User: The target is a bacterial PTS EIIA type-2 domain-containing protein: MFLSDYIAEDTIALELRGEDKKSIIEKMAQILTDAKKINNKDVFIEGIQKREEIESTAIGNGIAIPHTRGDFCDRIAVCLGRINKGVNFNALDGKPVYIIFMIAAPTTAQKEYLQLIAKVARFLRAENNRKRILMAGNKEEIIQVIKDFDAKFPGRESVKTKDGRVIHKEM

The starting minibinder is: MKERLKKLVEQLENEEKKKELKEFVRLAIEYAKADDDDPDDEEEELIEQIIDAFDEFLDNIDDKYVDEFDILIINLFLIDN

Here is the predicted structure of the unmutated complex.
Amino acid sequence: MFLSDYIAEDTIALELRGEDKKSIIEKMAQILTDAKKINNKDVFIEGIQKREEIESTAIGNGIAIPHTRGDFCDRIAVCLGRINKGVNFNALDGKPVYIIFMIAAPTTAQKEYLQLIAKVARFLRAENNRKRILMAGNKEEIIQVIKDFDAKFPGRESVKTKDGRVIHKEM
Amino acid sequence: MKERLKKLVEQLENEEKKKELKEFVRLAIEYAKADDDDPDDEEEELIEQIIDAFDEFLDNIDDKYVDEFDILIINLFLIDN
């Protein structure tokens, strides 16, 4: 599984602006709608809000991973938002959030959904990855941070070639 | 964290899934000590063991546990213990 397979320029917001958590969620859901990744924005937003009310996905380090499953998509979709000034996202450490990975998934994508959540969490755990996202001057630089991570951690059955291509190892 | 993990283990009905979860959690605790930015050879092996144990646990996971596990995964991989 490559994180870069879920991220494209049309699902990245380099300068996401919003006054509160609700407005940020709405704007990120709109980005996914405009990219044709989800087909019922209001149901997706409600699902995100309900999941966030159970337990905040903003657990520290200025990041959040809001996520939900439902009938608004046929494939997993990700929106990456950077909020340069930060937003109150009800983080457990009481600090602003600057980087959000929002995940939309179909209810049928059980293993893939949890694998992606884990990969996003591992990616964001690394301080260097967070710093490079925050310092990026354009969307291509953000995509490159993600590709560098995928190349370093290609997964169990994947092999990185010397030219940076990743191929699956035959079993 | 430990208390939530105990509750999730008790909720699993399949003894094989209980063993797989315990192994994943054991490795994830060791992973919290690894440097993701510049891992040495032993840390790389540990990361691969955690990924393998996680993928094994996720095989044929019952849907009723998916939304219980999602936040646990975030906590296990993001929190410095």

Where do they meet?

Expert: Every structure and binding outcome here is a model's prediction, not a measurement. The binder's third and fourth helices cover a hydrophobic patch including target Ile59, Leu114, Ile117 and Ala118. Around it lie the target's basic Arg51, Arg69, Lys111 and Arg125.

User: After mutating the binder's alanine 32 to serine and alanine 34 to valine, does predicted binding go down?

Expert: No, it goes up. Binder Ser32 keeps a backbone hydrogen bond to target Arg125, and binder Val34 and Tyr31 add their own. The pair may settle the helix end and loop around that arginine. This mutant becomes the current lead.

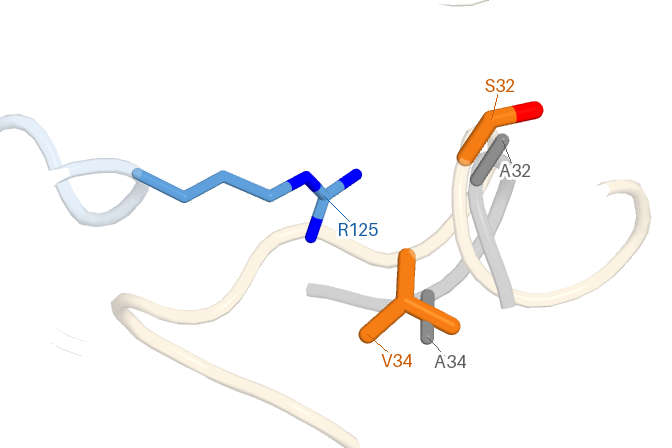
Alanine 32 to serine and alanine 34 to valine beside target Arg125, with old side chains gray, new ones orange and target residues blue. In every panel, a dashed line is a polar contact in that particular model; the discussion ignores those that don't recur across predictions.

User: Would arginine 4 to phenylalanine with aspartate 36 to glycine hurt the modelled grip?

Expert: No, it should hold steady. The binder gives up salt bridges from Arg4 to target Glu55 and from Asp36 to target Arg125, so neither seems essential. The current lead stays.

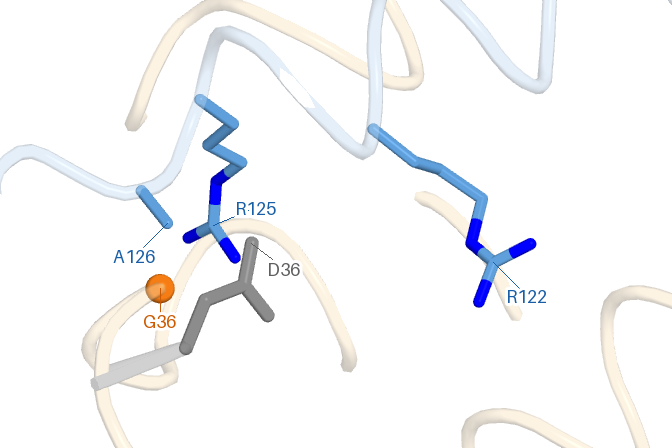
Aspartate 36 to glycine near target Arg122, Arg125 and Ala126.

User: Might tyrosine 31 to aspartate, lysine 33 to tryptophan and aspartate 70 to glutamate bind more poorly?

Expert: Yes, far poorer binding is expected, with no reliable placement on the target. In the current lead, binder Tyr31 rests against target Arg122 and Arg125, Lys33 grazes that Arg125, and Asp70 bonds to target Arg51 and His67. Lost aromatic packing or a longer acid could be responsible.

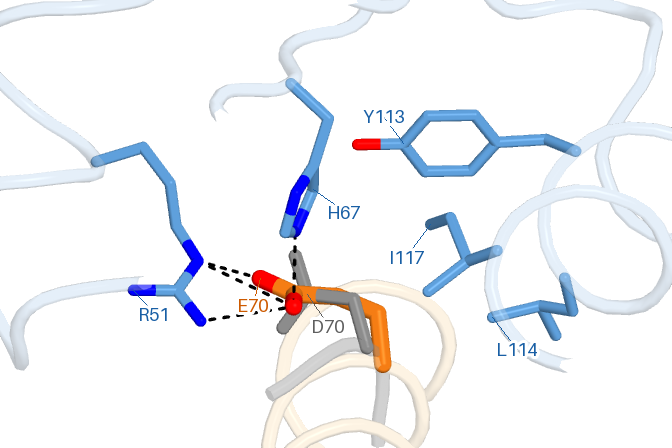
Aspartate 70 to glutamate near target Arg51, His67 and Tyr113.

User: Do tyrosine 31 to glutamate, aspartate 59 to glutamate and aspartate 70 to tryptophan leave predicted binding unchanged?

Expert: No, it drops sharply, again without a trustworthy complex. The binder loses its Tyr31 ring, lengthens the acid paired with target Lys111, and puts bulk beside target His67. Crowding there is plausible but unproven.

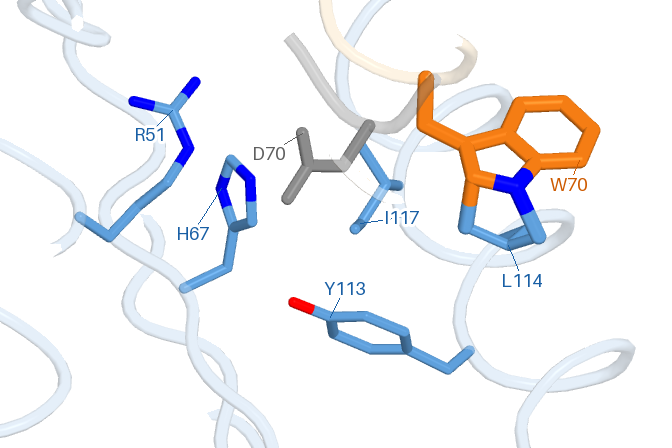
Aspartate 70 to tryptophan near target Arg51, His67 and Tyr113.

User: Would isoleucine 51 to leucine with valine 66 to alanine tighten or loosen the grip?

Expert: Loosen it, the model predicts. Binder Val66 nestles among target Arg69, Gln110, Tyr113 and Leu114, whereas alanine reaches only Gln110. Binder Leu51 also largely loses the packing against target Arg122. Both changes probably leave the interface less well filled.

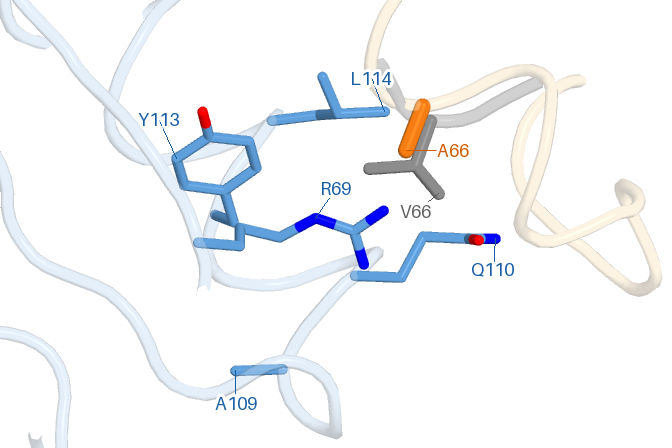
Valine 66 to alanine among target Arg69, Gln110, Tyr113 and Leu114.

User: Is combining aspartate 52 to serine, aspartate 63 to glutamate and isoleucine 71 to proline expected to enhance or reduce affinity?

Expert: It is expected to do neither. Binder Asp52 has little contact to lose. Binder Glu63 keeps target Gln110 but drops the salt bridge to Arg69, while binder Pro71 retains only target Arg51. New bonds, including binder Asn75 to target Glu55, may compensate. The current lead stands.

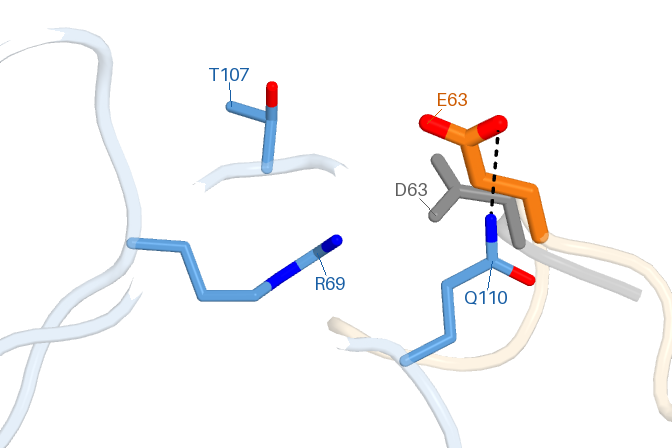
Aspartate 63 to glutamate near target Arg69 and Gln110.

User: After arginine 4 to isoleucine, aspartate 59 to proline and isoleucine 73 to lysine, does predicted binding fall?

Expert: Yes, steeply, and no convincing bound arrangement emerges. Binder Ile73 normally sits against target Leu114, Ile117 and Ala118, where a charge would be costly to bury. The acid facing target Lys111 and the arginine facing target Glu55 also disappear, so lysine is only a suspect.

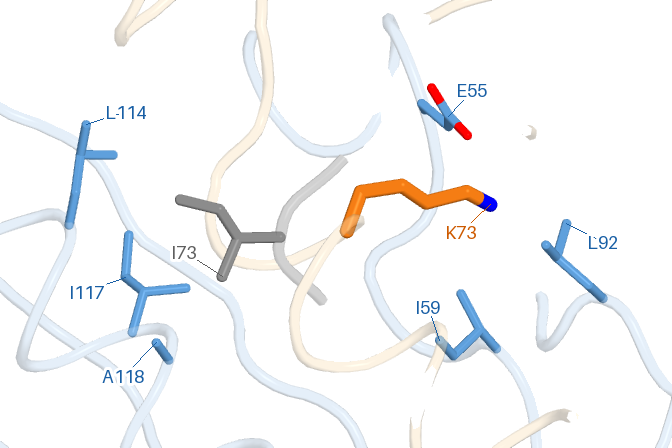
Isoleucine 73 to lysine, laid onto the earlier design's pose, near target Leu114, Ile117 and Ala118.

User: Would glutamate 56 to tyrosine with isoleucine 73 to leucine hurt the grip?

Expert: Yes, it is predicted to weaken. Binder position 56 makes no lasting contact either way. Binder Leu73 keeps target Leu114 but loses Ile117 and Ala118, suggesting that shape matters here as well as hydrophobicity.

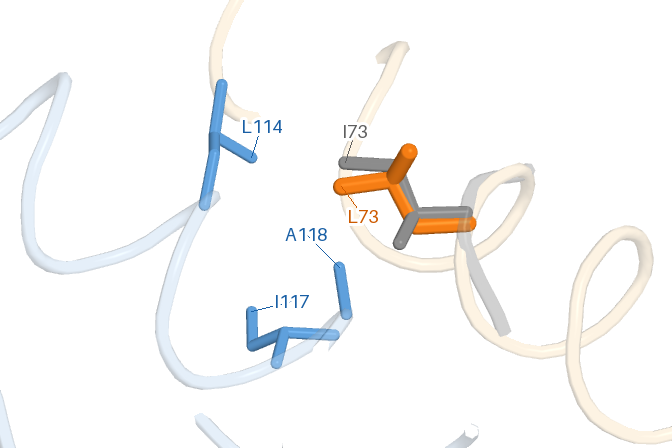
Isoleucine 73 to leucine beside target Leu114, Ile117 and Ala118.

User: Might aspartate 70 to valine with asparagine 75 to isoleucine bind more poorly?

Expert: Yes, much poorer binding is expected. Binder Val70 gains packing against target Tyr113, Leu114 and Ile117 but cannot bond to Arg51 or His67, which probably need a polar partner. Binder position 75 only brushes target Glu55 and Ile59, before and after.

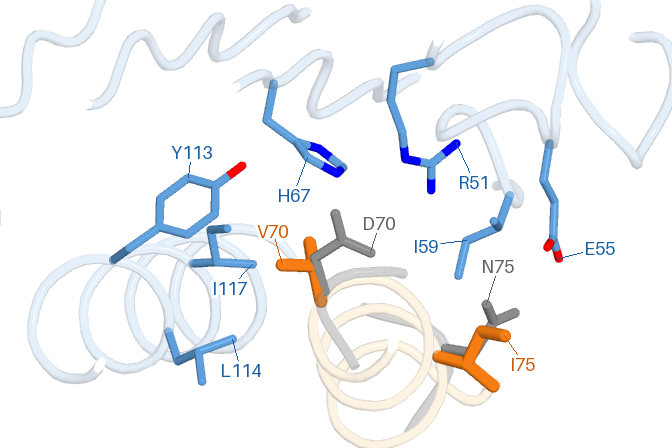
Aspartate 70 to valine and asparagine 75 to isoleucine near target Arg51, Glu55, Ile59 and His67.

User: Do tyrosine 31 to methionine, valine 66 to tryptophan and aspartate 67 to glycine leave predicted binding unchanged?

Expert: No, it falls a long way. Binder Met31 keeps less packing, touching target Arg122 but only hydrogen-bonding to Arg125. Binder Trp66 trades target Arg69 and Tyr113 for Lys111, perhaps being too large. Binder positions 63 and 67 both lose their salt bridges to target Arg69.

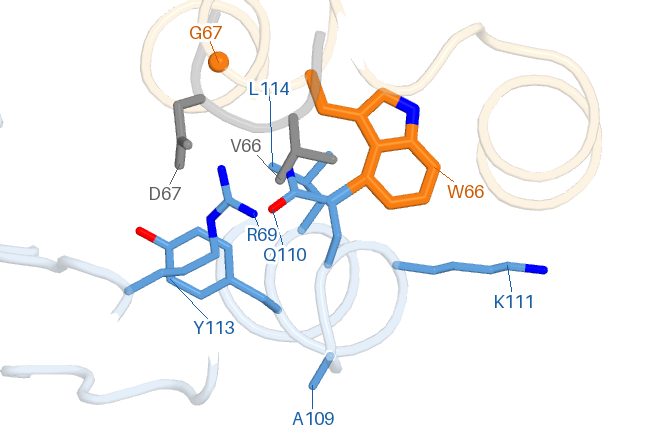
Valine 66 to tryptophan and aspartate 67 to glycine near target Arg69, Gln110 and Lys111.

User: Would proline 39 to leucine with isoleucine 73 to valine tighten or loosen the grip?

Expert: Tighten it, by prediction. Binder position 39 shifts from target Lys152 to the hydrophobic Phe153. Binder Val73 touches only target Ala118, while binder Phe77 regains packing on target Ala121. Contacts alone don't settle which mutation helps. This mutant is now the current lead.

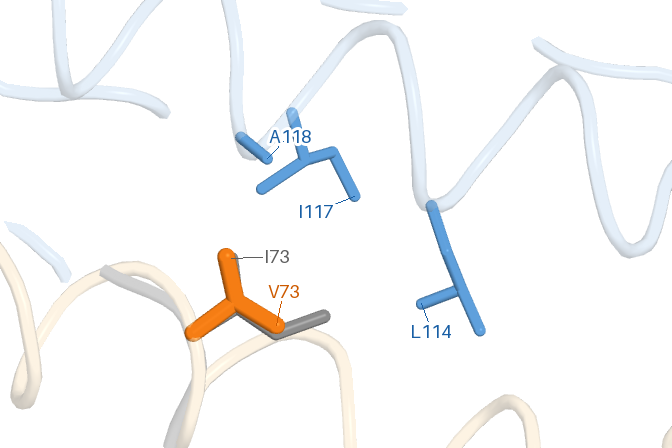
Isoleucine 73 to valine beside target Leu114, Ile117 and Ala118.

User: Is glutamate 44 to aspartate with asparagine 75 to aspartate expected to enhance or reduce affinity?

Expert: It is expected to reduce it greatly. In the current lead, binder Asn75 hydrogen-bonds to target Glu55. Aspartate instead sets two negative charges together, which likely repel. Binder position 44 remains in marginal contact near target Lys152.

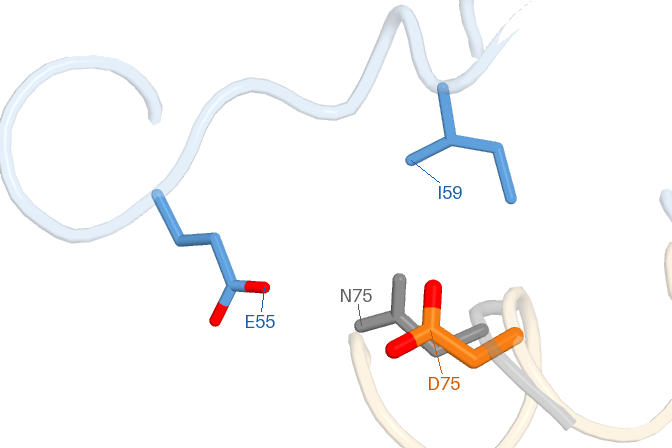
Asparagine 75 to aspartate near target Glu55 and Ile59.

User: After aspartate 55 to histidine, aspartate 67 to tryptophan and isoleucine 71 to tyrosine, does predicted binding go down?

Expert: Yes, by a lot. Binder His55 loses hydrogen bonds to target Lys111 and Gln115, and binder Trp67 loses the salt bridge to target Arg69. Binder Tyr71 adds target Ile54 to its contacts, but ring packing apparently cannot replace those polar partnerships.

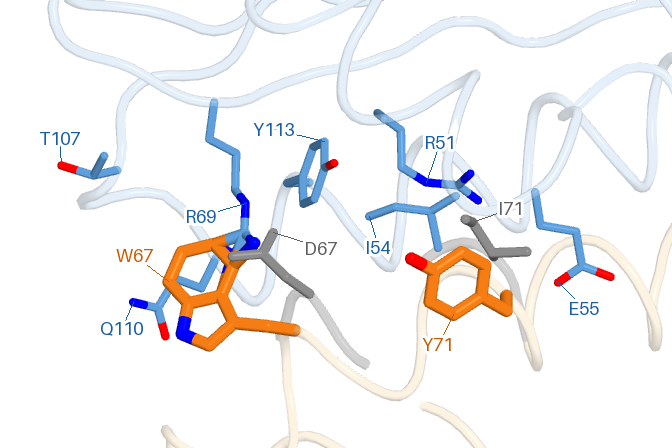
Isoleucine 71 to tyrosine and aspartate 67 to tryptophan near target Arg51, Ile54, Glu55 and Arg69.

User: Would serine 32 to alanine, glutamate 44 to tyrosine and aspartate 70 to serine hurt the grip?

Expert: No, they are predicted to improve it. Binder Ala32 keeps the backbone bond to target Arg125. Binder Tyr44 packs against target Phe153 and hydrogen-bonds to Lys152's backbone, where glutamate hardly reaches. Binder Ser70 still bonds to target Arg51 and His67, while binder Asp67 takes over the Arg51 salt bridge. Position 70 thus seems to need compact polarity more than charge. All three carry into the current lead.

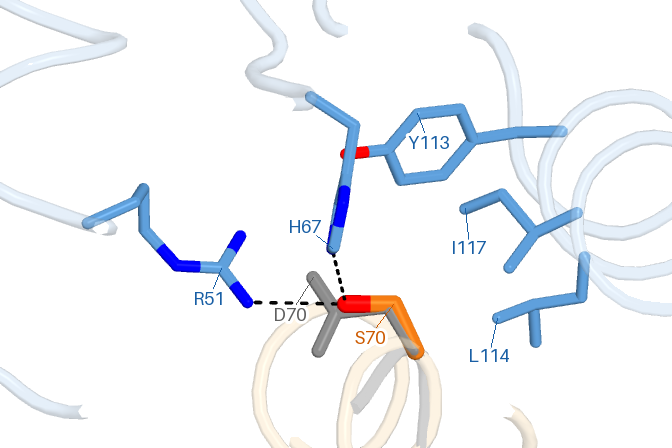
Aspartate 70 to serine near target Arg51 and His67.

User: Might phenylalanine 54 to tyrosine with aspartate 55 to glutamate bind more poorly?

Expert: No, predicted binding is similar. Binder Tyr54 keeps its packing on target Leu114 and Ala118 and adds a hydrogen bond to Leu114's backbone. Binder Glu55 loses the bond to target Gln115, perhaps cancelling that gain. Neither mutation is kept.

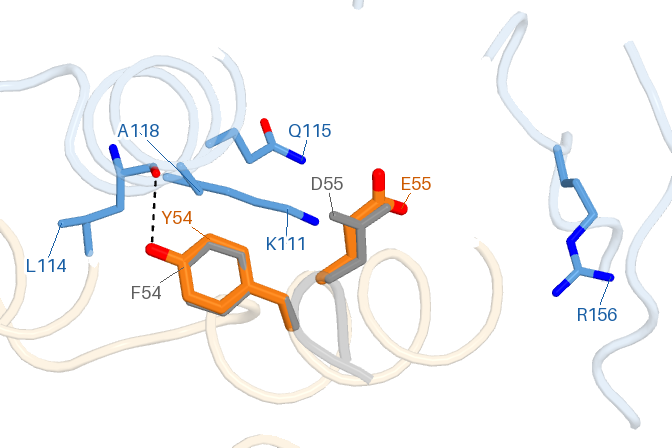
Phenylalanine 54 to tyrosine and aspartate 55 to glutamate near target Leu114, Gln115 and Ala118.

User: Which design is best overall?

Expert: The current lead, with Val34, Leu39, Tyr44, Ser70 and Val73, has a confidently modelled interface and far better predicted binding than the start: MKERLKKLVEQLENEEKKKELKEFVRLAIEYAKVDDDDLDDEEYELIEQIIDAFDEFLDNIDDKYVDEFSILVINLFLIDN

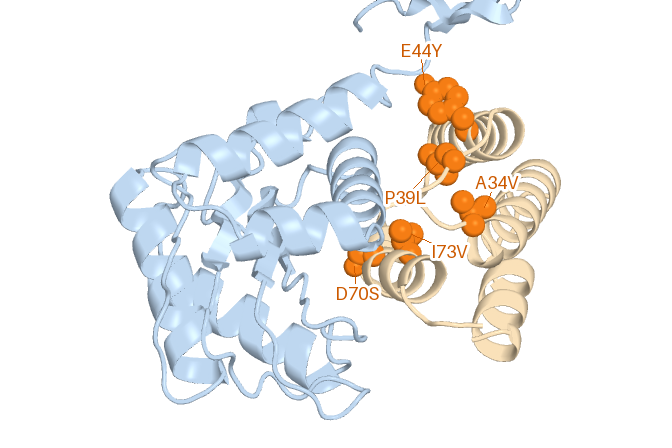
The whole final complex, target pale blue and binder pale orange, with side chains that differ from the start as orange spheres.

User: What does this target want from a binder?

Expert: The predictions favor a hydrophobic center, with binder Phe54, Leu58, Ile74, Phe77 and Leu78 covering the patch from target Ile59 to Leu114 and Ala121. Compact, beta-branched residues suit binder positions 66 and 73. Binder Tyr31 and the nearby backbone hold target Arg125, and Tyr44 meets target Phi153's ring.

Around that center, they favor an acid at binder 67 for target Arg51 and Arg69, a small polar residue at binder 70 for target Arg51 and His67, and neutral asparagine at binder 75 facing target Glu55.

They disfavor acids at binder 31 or 75, lysine or leucine at 73, alanine or tryptophan at 66, and long or nonpolar side chains at 70. These preferences are inferences, since each mutation is seen only in combination with others.